The target is an N-acetyltransferase from the Terrabacteria group.

Target sequence (possibly a single domain of the protein): MEYTYLDHELYIMKEEHHYLLHVTFPLYDTGVVNINHTFVDPSLRGQGVASKMMHETMKFLQSKDLKVVATCPYAVVWLKKHKEYQSMIRQDLMDHLGTECVI

Starting minibinder: QLSEKQKEDYEFFSNAFKKILKAVKEYLKSDPKKRKETIKKLKEQLGIFRILFDDSGGEYFKEFKKDFKEMDKFLDKLLKQ

Computed backbone of the complex, before any changes:
């Protein structure tokens, strides 16, 4: 199955209107997107699929020379763990978004 | 035997679980009127942690899998009160 890349979302669809994977990243500021929603179909959980999806998302955004903030709790924690993408993160903008994360 | 990456992952998940446990303990001493909403938020964070754990090769750290299951059951009991 292959990813579909659009301006502000990335997904794999099993069939019409049924996402297997879905990430949305609407424009937040000029040159900056907000990863605000991530979805992995329950049938794919536990197979490393969510992490692969996030890597694919970050590579796509990097290819577009875009910077990132995140309000999706999963994305926030994932980015904190994956420091290889730290240069893409607008931490100065994220500090003002008021995320609530215990981790 | 664990690789350097696996050791880093272990430290990450160990610290994250300790933070969740601390938050639960502090919550149990707080305002009873806000308990259900706070517990729902903690369950959401535990779910995120579980997804990250499973994706990072959770098979290597079976002790955390048991800890996740026990914490999830405990939070469910708190929601039923």
């Amino acid at each position: 199955m292959e990813y579909t890349y659009l301006d502000h979302e990335l997904y794999i669809m099993k069939e019409e209107h049924h996402y297997l994977l879905h990430v949305t990243f609407p424009l937040y500021d000029t040159g900056v997107v907000n990863i605000n929603h991530t979805f992995v179909d329950p049938s794919l959980r536990g197979q490393g699929v969510a992490s692969k999806m996030m890597h694919e998302t970050m590579k796509f955004l990097q290819s577009k020379d875009l910077k990132v903030v995140a309000t999706c709790p999963y994305a926030v924690v994932w980015l904190k763990k994956h420091k290889e993408y730290q240069s893409m993160i607008r931490q100065d903008l994220m500090d003002h978004l008021g995320t609530e994360c215990v981790i | 035997q664990l690789s350097e990456k696996q050791k880093e992952d272990y430290e990450f998940f160990s610290n994250a679980f300790k933070k969740i446990l601390k938050a639960v303990k502090e919550y149990l001493k707080s305002d009873p009127k806000k308990r259900k909403e706070t517990i729902k938020k903690l369950k959401e964070q535990l779910g995120i942690f579980r997804i990250l754990f499973d994706d990072s090769g959770g098979e290597y750290f079976k002790e955390f899998k048991k800890d996740f299951k026990e914490m999830d059951k405990f939070l469910d009991k708190l929601l039923k009160q």

Every structure and outcome here comes from computation, and nothing about binding was measured.

The first step, Q45N in the binder's second helix, left the ranking about level. It shortened an amide side chain by one carbon, but neither version settled into a reliable position on the target, so there were no contacts to compare. The starting design remained the current lead.

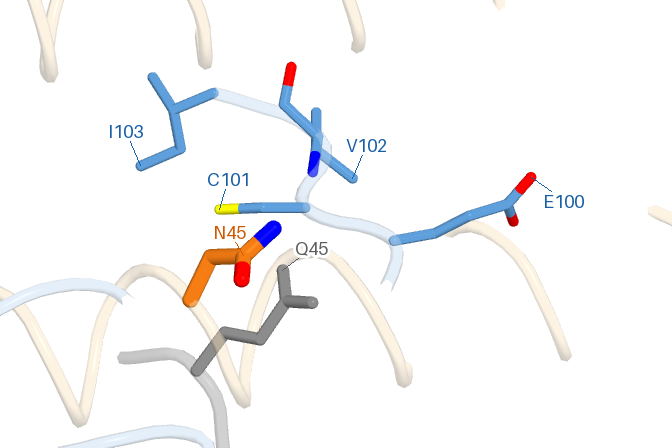
Q45N near target residues Glu100 to Ile103, with the old side chain in gray, the new one in orange and the target's residues in blue. Each close-up shows one of several predicted models, with close polar atoms joined by dashes; the discussion ignores those that don't recur across predictions.

D9H+F13Y ranked lower. Both changes sat in the first helix, one removing a negative charge and the other adding a hydroxyl to an aromatic ring. The docking stayed uncertain, leaving no structural explanation, and the pair was dropped.

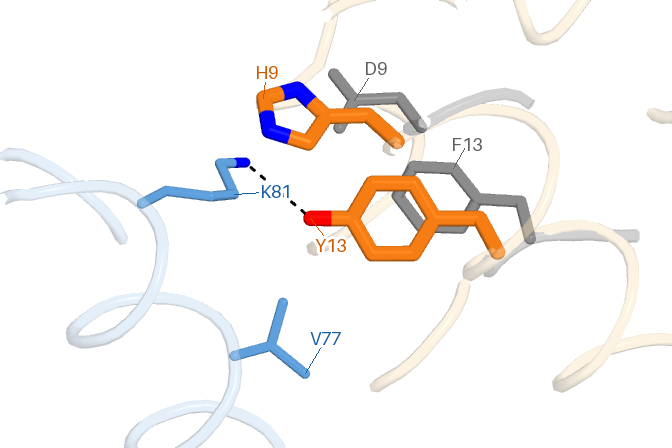
D9H+F13Y with target Val77 and Lys81, the old binder laid onto the new pose.

D9Y+D55S was also predicted to diminish binding. It removed a carboxylate from each of the first two helices. With no trustworthy pose before or after, I can't say which change mattered.

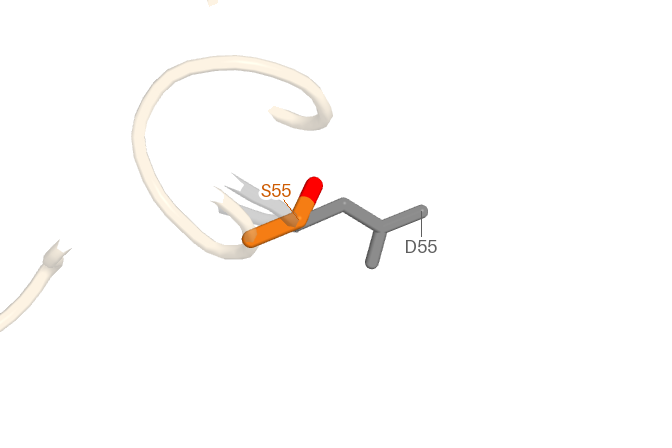
D55S, with the old binder laid onto the new pose and no target residue close enough to draw.

With A16W, the design again ranked below the start. A small alanine in the first helix became the bulkiest side chain available, and the binder still had no dependable placement to interpret.

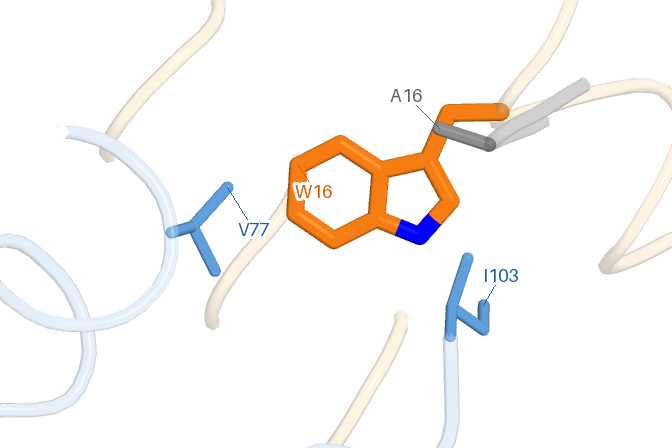
A16W with target Val77 and Ile103.

S56E improved the modelled interface dramatically. The binder now had a well-defined pose, in which Glu56, on the second helix, hydrogen-bonded to the target's Ser51, Trp78 and His82 and formed a salt bridge with its Lys81. It also rested against Ser51, Lys81 and His82. Glutamate reaches farther than serine and can accept several hydrogen bonds at once, so it probably anchored the binder in this cluster of donors and positive charge. This became the current lead.

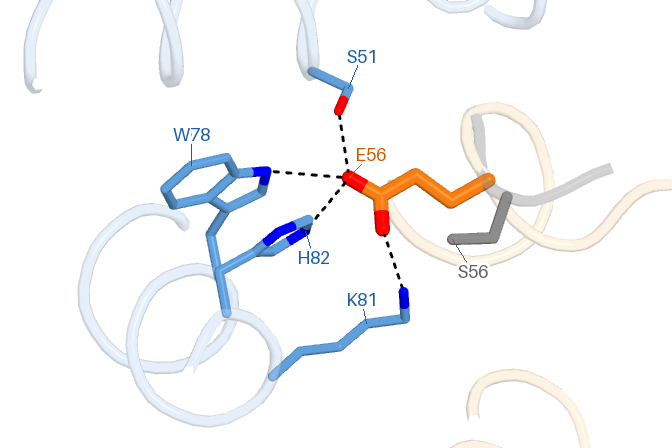
S56E with target Ser51, Trp78, Lys81 and His82.

Next came K41F, which was predicted to boost binding. Lys41, earlier in the second helix, had made no persistent contact, whereas the phenylalanine lay against the target's Glu100 and Val102. The ring likely helped by covering the valine and the nonpolar part of the glutamate side chain. The change was kept alongside S56E.

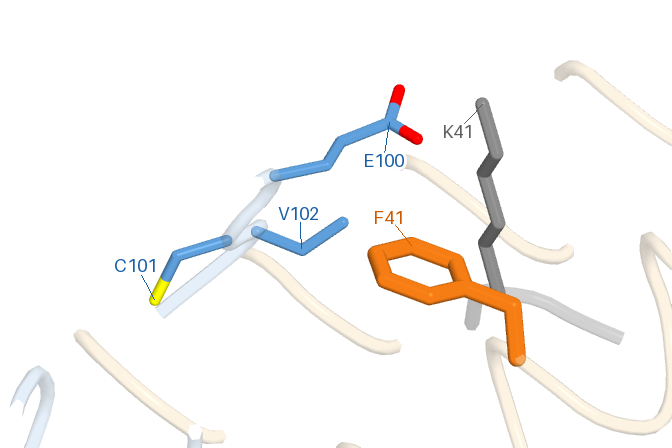
K41F with target Glu100, Cys101 and Val102.

E44Y ranked lower than the current lead. Glu44, about a helical turn from Phe41, sat against the target's Pro73, and tyrosine did the same. Aromatic rings often pair well with proline, but this one gained no new partner, and the contacts don't reveal why it did worse.

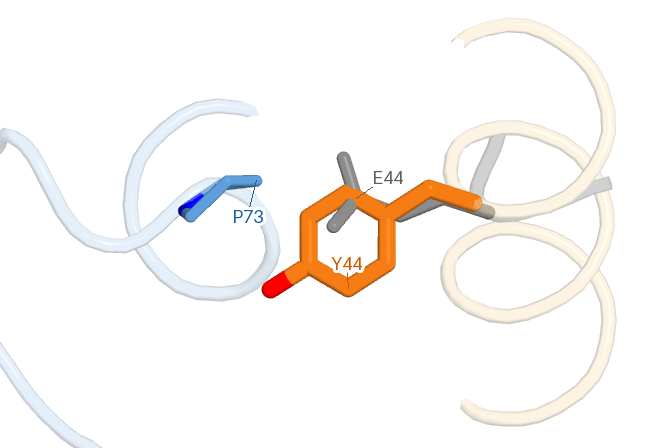
E44Y with target Pro73.

The modelled interface deteriorated sharply with E56F. Glutamate's hydrogen bonds to the target's Ser51, Trp78 and His82 and its salt bridge to Lys81 were beyond what a phenyl ring could supply, and the pose became unreliable again. Since neither serine nor phenylalanine had secured the binder, the site apparently needed polar chemistry with enough reach, and bulk was no substitute.

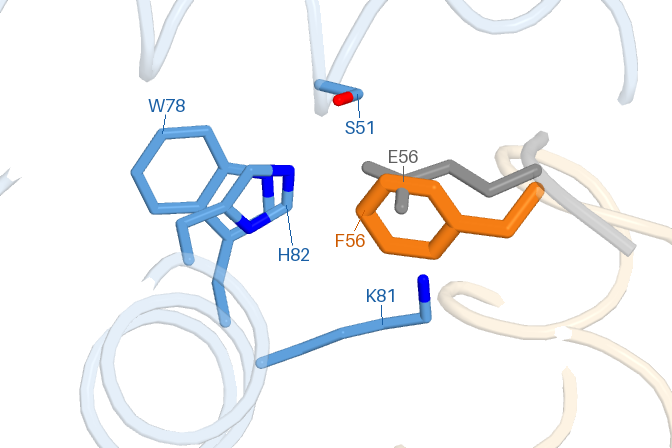
E56F with target Ser51, Trp78, Lys81 and His82.

F41R was predicted to diminish binding. Arginine stayed against the target's Glu100 and added a salt bridge to it, but lost the contact with Val102. Together with the original lysine, this suggested that nonpolar coverage was worth more here than a positive charge, perhaps because water competes well with exposed ion pairs. Phe41 stayed.

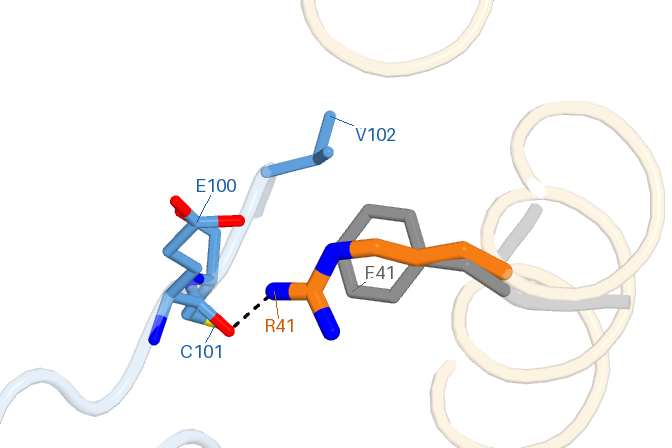
F41R with target Glu100, Cys101 and Val102.

The following step, E8A+D31S, ranked higher. Position 8 in the first helix and position 31 in a loop had no lasting contact with the target before or after, so the contacts don't account for the gain. Alanine's preference for helices or the removal of two negative charges might have contributed, but neither change was tried alone. Both joined the current lead.

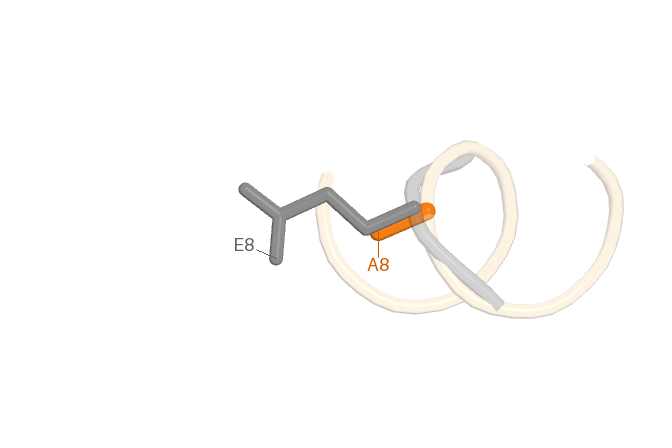
E8A, with no target residue close enough to draw.

D55Y ranked far lower. Asp55, next to Glu56 on the second helix, had hydrogen-bonded to the backbone of the target's Gly48, Ala50 and Ser51 while nestling against Gly48 and Ala50. That is where a target loop runs into a helix, and exposed backbone NH groups at such spots suit a small carboxylate. Tyrosine instead lay against the target's Val40, Arg45, Ala50 and Tyr74, with a backbone-to-backbone hydrogen bond to Gly46.

Contacts shifted elsewhere too. The binder's Gln45, Leu52 and Glu56 gained interactions with the target's Glu100, Val77 and Tyr74, respectively, while binder Phe13 left target Lys81 and binder Ala23 left target Val102. The new contacts apparently could not make up for losing the aspartate's precise fit.

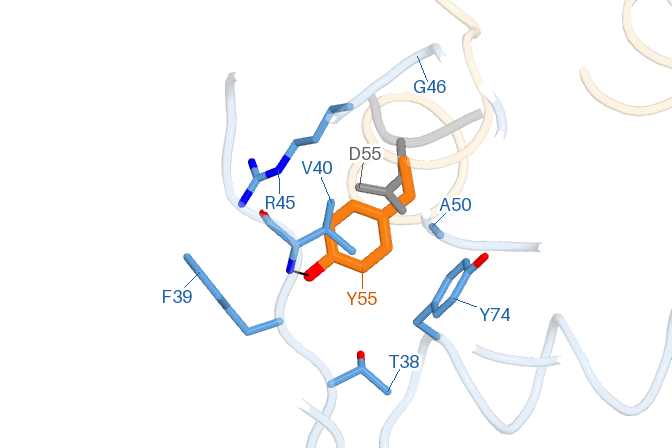
D55Y with target residues including Val40, Arg45, Gly46, Ala50 and Tyr74, the old binder laid onto the new pose.

E44R+Q45N made little difference to predicted binding. Arginine only grazed the target's Pro73 and Glu100, where Glu44 had rested on Pro73. Binder Gln45 had lain along target Cys101 and Val102, hydrogen-bonding to the backbone of Val102 and Ile103, and the shorter asparagine kept only the Val102 interactions. These thinner contacts were tolerated in combination, but the current lead stood.

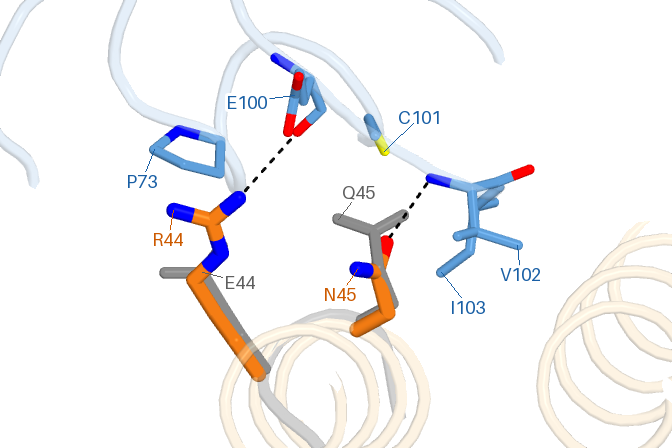
E44R+Q45N with target Pro73 and Glu100 to Ile103.

Under Q45N+F49Y, the modelled interface deteriorated. Asn45 now hydrogen-bonded to the backbone of the target's Cys101 and Ile103 and touched Val102 and Ile103. Phe49, also on the second helix, had only brushed target Ile103, whereas tyrosine bonded to that residue's backbone and leaned on target Val77. Binder Phe12 gained target Val77 and Lys80, and binder Phe41 gained Ile103. However, the first helix's Ala16 and Ile20 lost Ile103, and its Lys19 lost Val102. The target's C-terminal tail seemed to have been drawn away from that helix at a net cost.

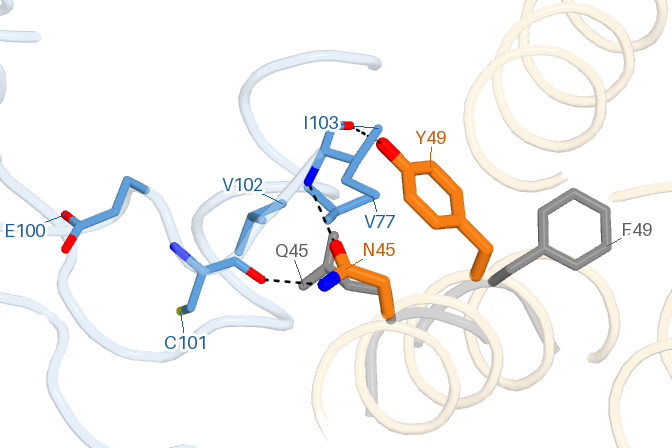
Q45N+F49Y with target Val77 and Glu100 to Ile103.

Q45N+D72K was predicted to diminish binding severely. No dependable pose remained, so Gln45's hold on the target's tail had no clear replacement. Asp72, in the third helix, had made no regular contact with the target. Reversing its charge may have disturbed the binder itself, since Q45N had been tolerated alongside E44R, but D72K was never tested separately.

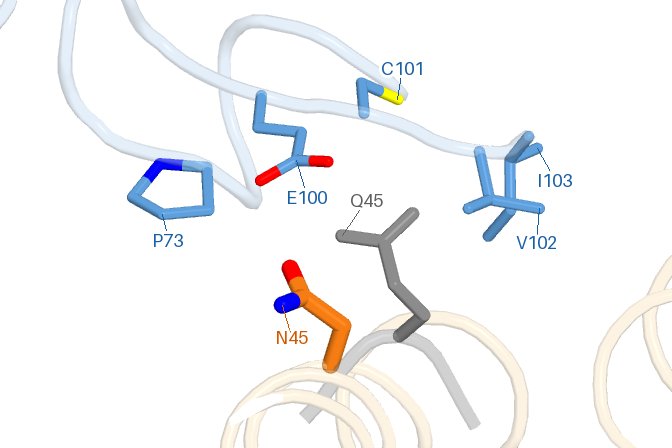
Q45N with target Pro73 and Glu100 to Ile103, the variant laid onto the earlier design's pose.

F13W ranked below the current lead. Both rings, projecting from the first helix, lay against the target's Lys81, but with tryptophan the binder's Phe41 lost touch with target Cys101. The larger ring gained no partner and may have nudged the binder out of its fit.

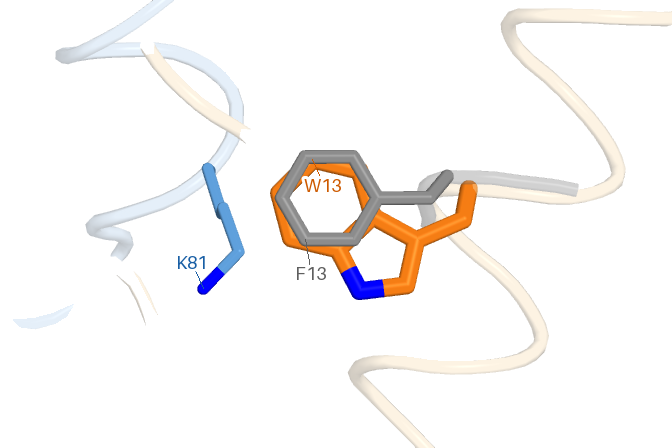
F13W with target Lys81.

For E44W+F49Y, the prediction was weaker binding. Tryptophan kept the contact with target Pro73 and added Val102, while Tyr49 met target Val77 and Ile103 and again bonded to the Ile103 backbone. Binder Phe12 gained target Lys80, and binder Gln45 added contacts with Cys101 and Ile103. Once more, the binder's Ala16, Lys19 and Ile20 gave up contacts with the target's tail. The same losses in both Tyr49 variants cast suspicion on the added hydroxyl, although neither isolated it.

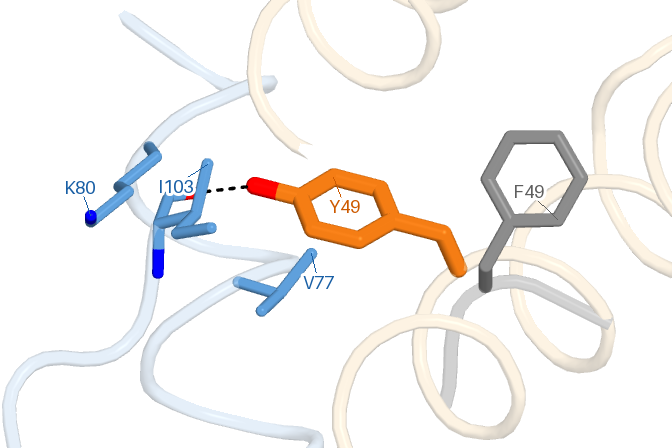
F49Y with target Val77, Lys80 and Ile103.

I51E left the ranking essentially unchanged. This second-helix position rested on the target's Tyr74 as either isoleucine or glutamate, presumably because glutamate's methylene groups could provide similar contact. Binder Phe41 lost target Cys101, and binder Gln45 lost its hydrogen bond to the Ile103 backbone, without an evident penalty. Ile51 was retained.

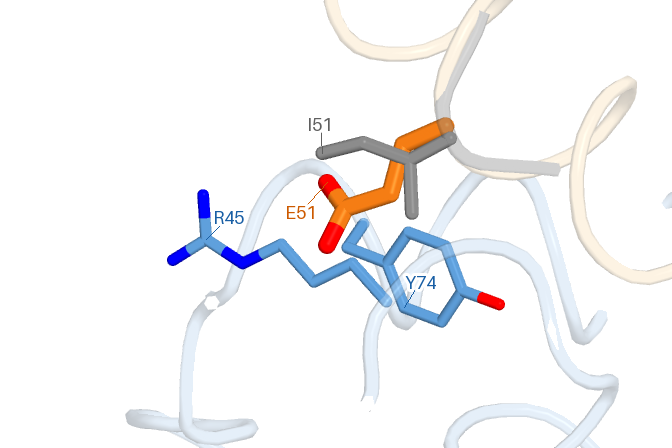
I51E with target Arg45 and Tyr74.

The best design overall carried E8A+D31S+K41F+S56E. It ranked far higher than the start and had a confidently predicted interface.

Final sequence: QLSEKQKADYEFFSNAFKKILKAVKEYLKSSPKKRKETIKFLKEQLGIFRILFDDEGGEYFKEFKKDFKEMDKFLDKLLKQ

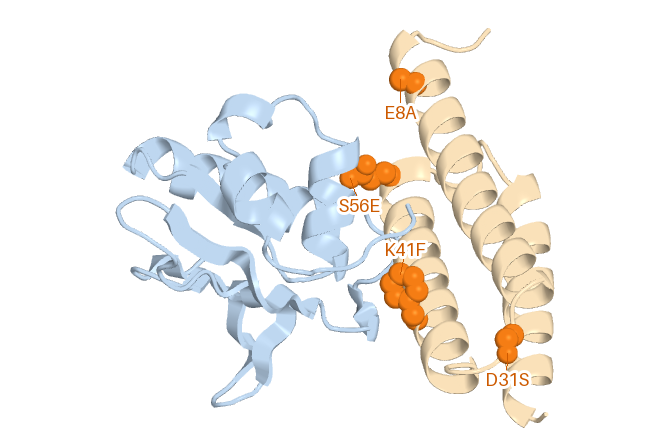
The whole final complex, with the target in pale blue, the binder in pale orange and the side chains that differ from the start as orange spheres.

For this target, the predictions favor two neighboring carboxylates on the binder's second helix: a short aspartate at 55 for the backbone of target Gly48, Ala50 and Ser51, and a longer glutamate at 56 for target Ser51, Trp78, Lys81 and His82. They also favor phenylalanine over a positive side chain at 41, covering target Glu100 to Val102, with an amide at 45 bonding to the tail's backbone.

Around these anchors, the model placed binder Ile48 on target Pro73, Tyr74 and Val77, and binder Ala16, Lys19, Ile20 and Ala23 against target Val102 and Ile103. Binder Phe12, Phe13 and Leu52 surrounded target Lys81, with Asp9 supplying a salt bridge. Most of those positions were never varied in the docked design, so their preferences are less certain, while position 51 tolerated both a nonpolar and an acidic residue.

The predictions argue most strongly against aromatic replacements at 55 or 56, and also disfavor tryptophan at 13 and tyrosine at 44. Tyrosine at 49 and lysine at 72 deserve caution, though both appeared only in pairs. Extra contacts were a poor guide to predicted binding when they came at the expense of the polar anchors or the first helix's hold on the target's tail.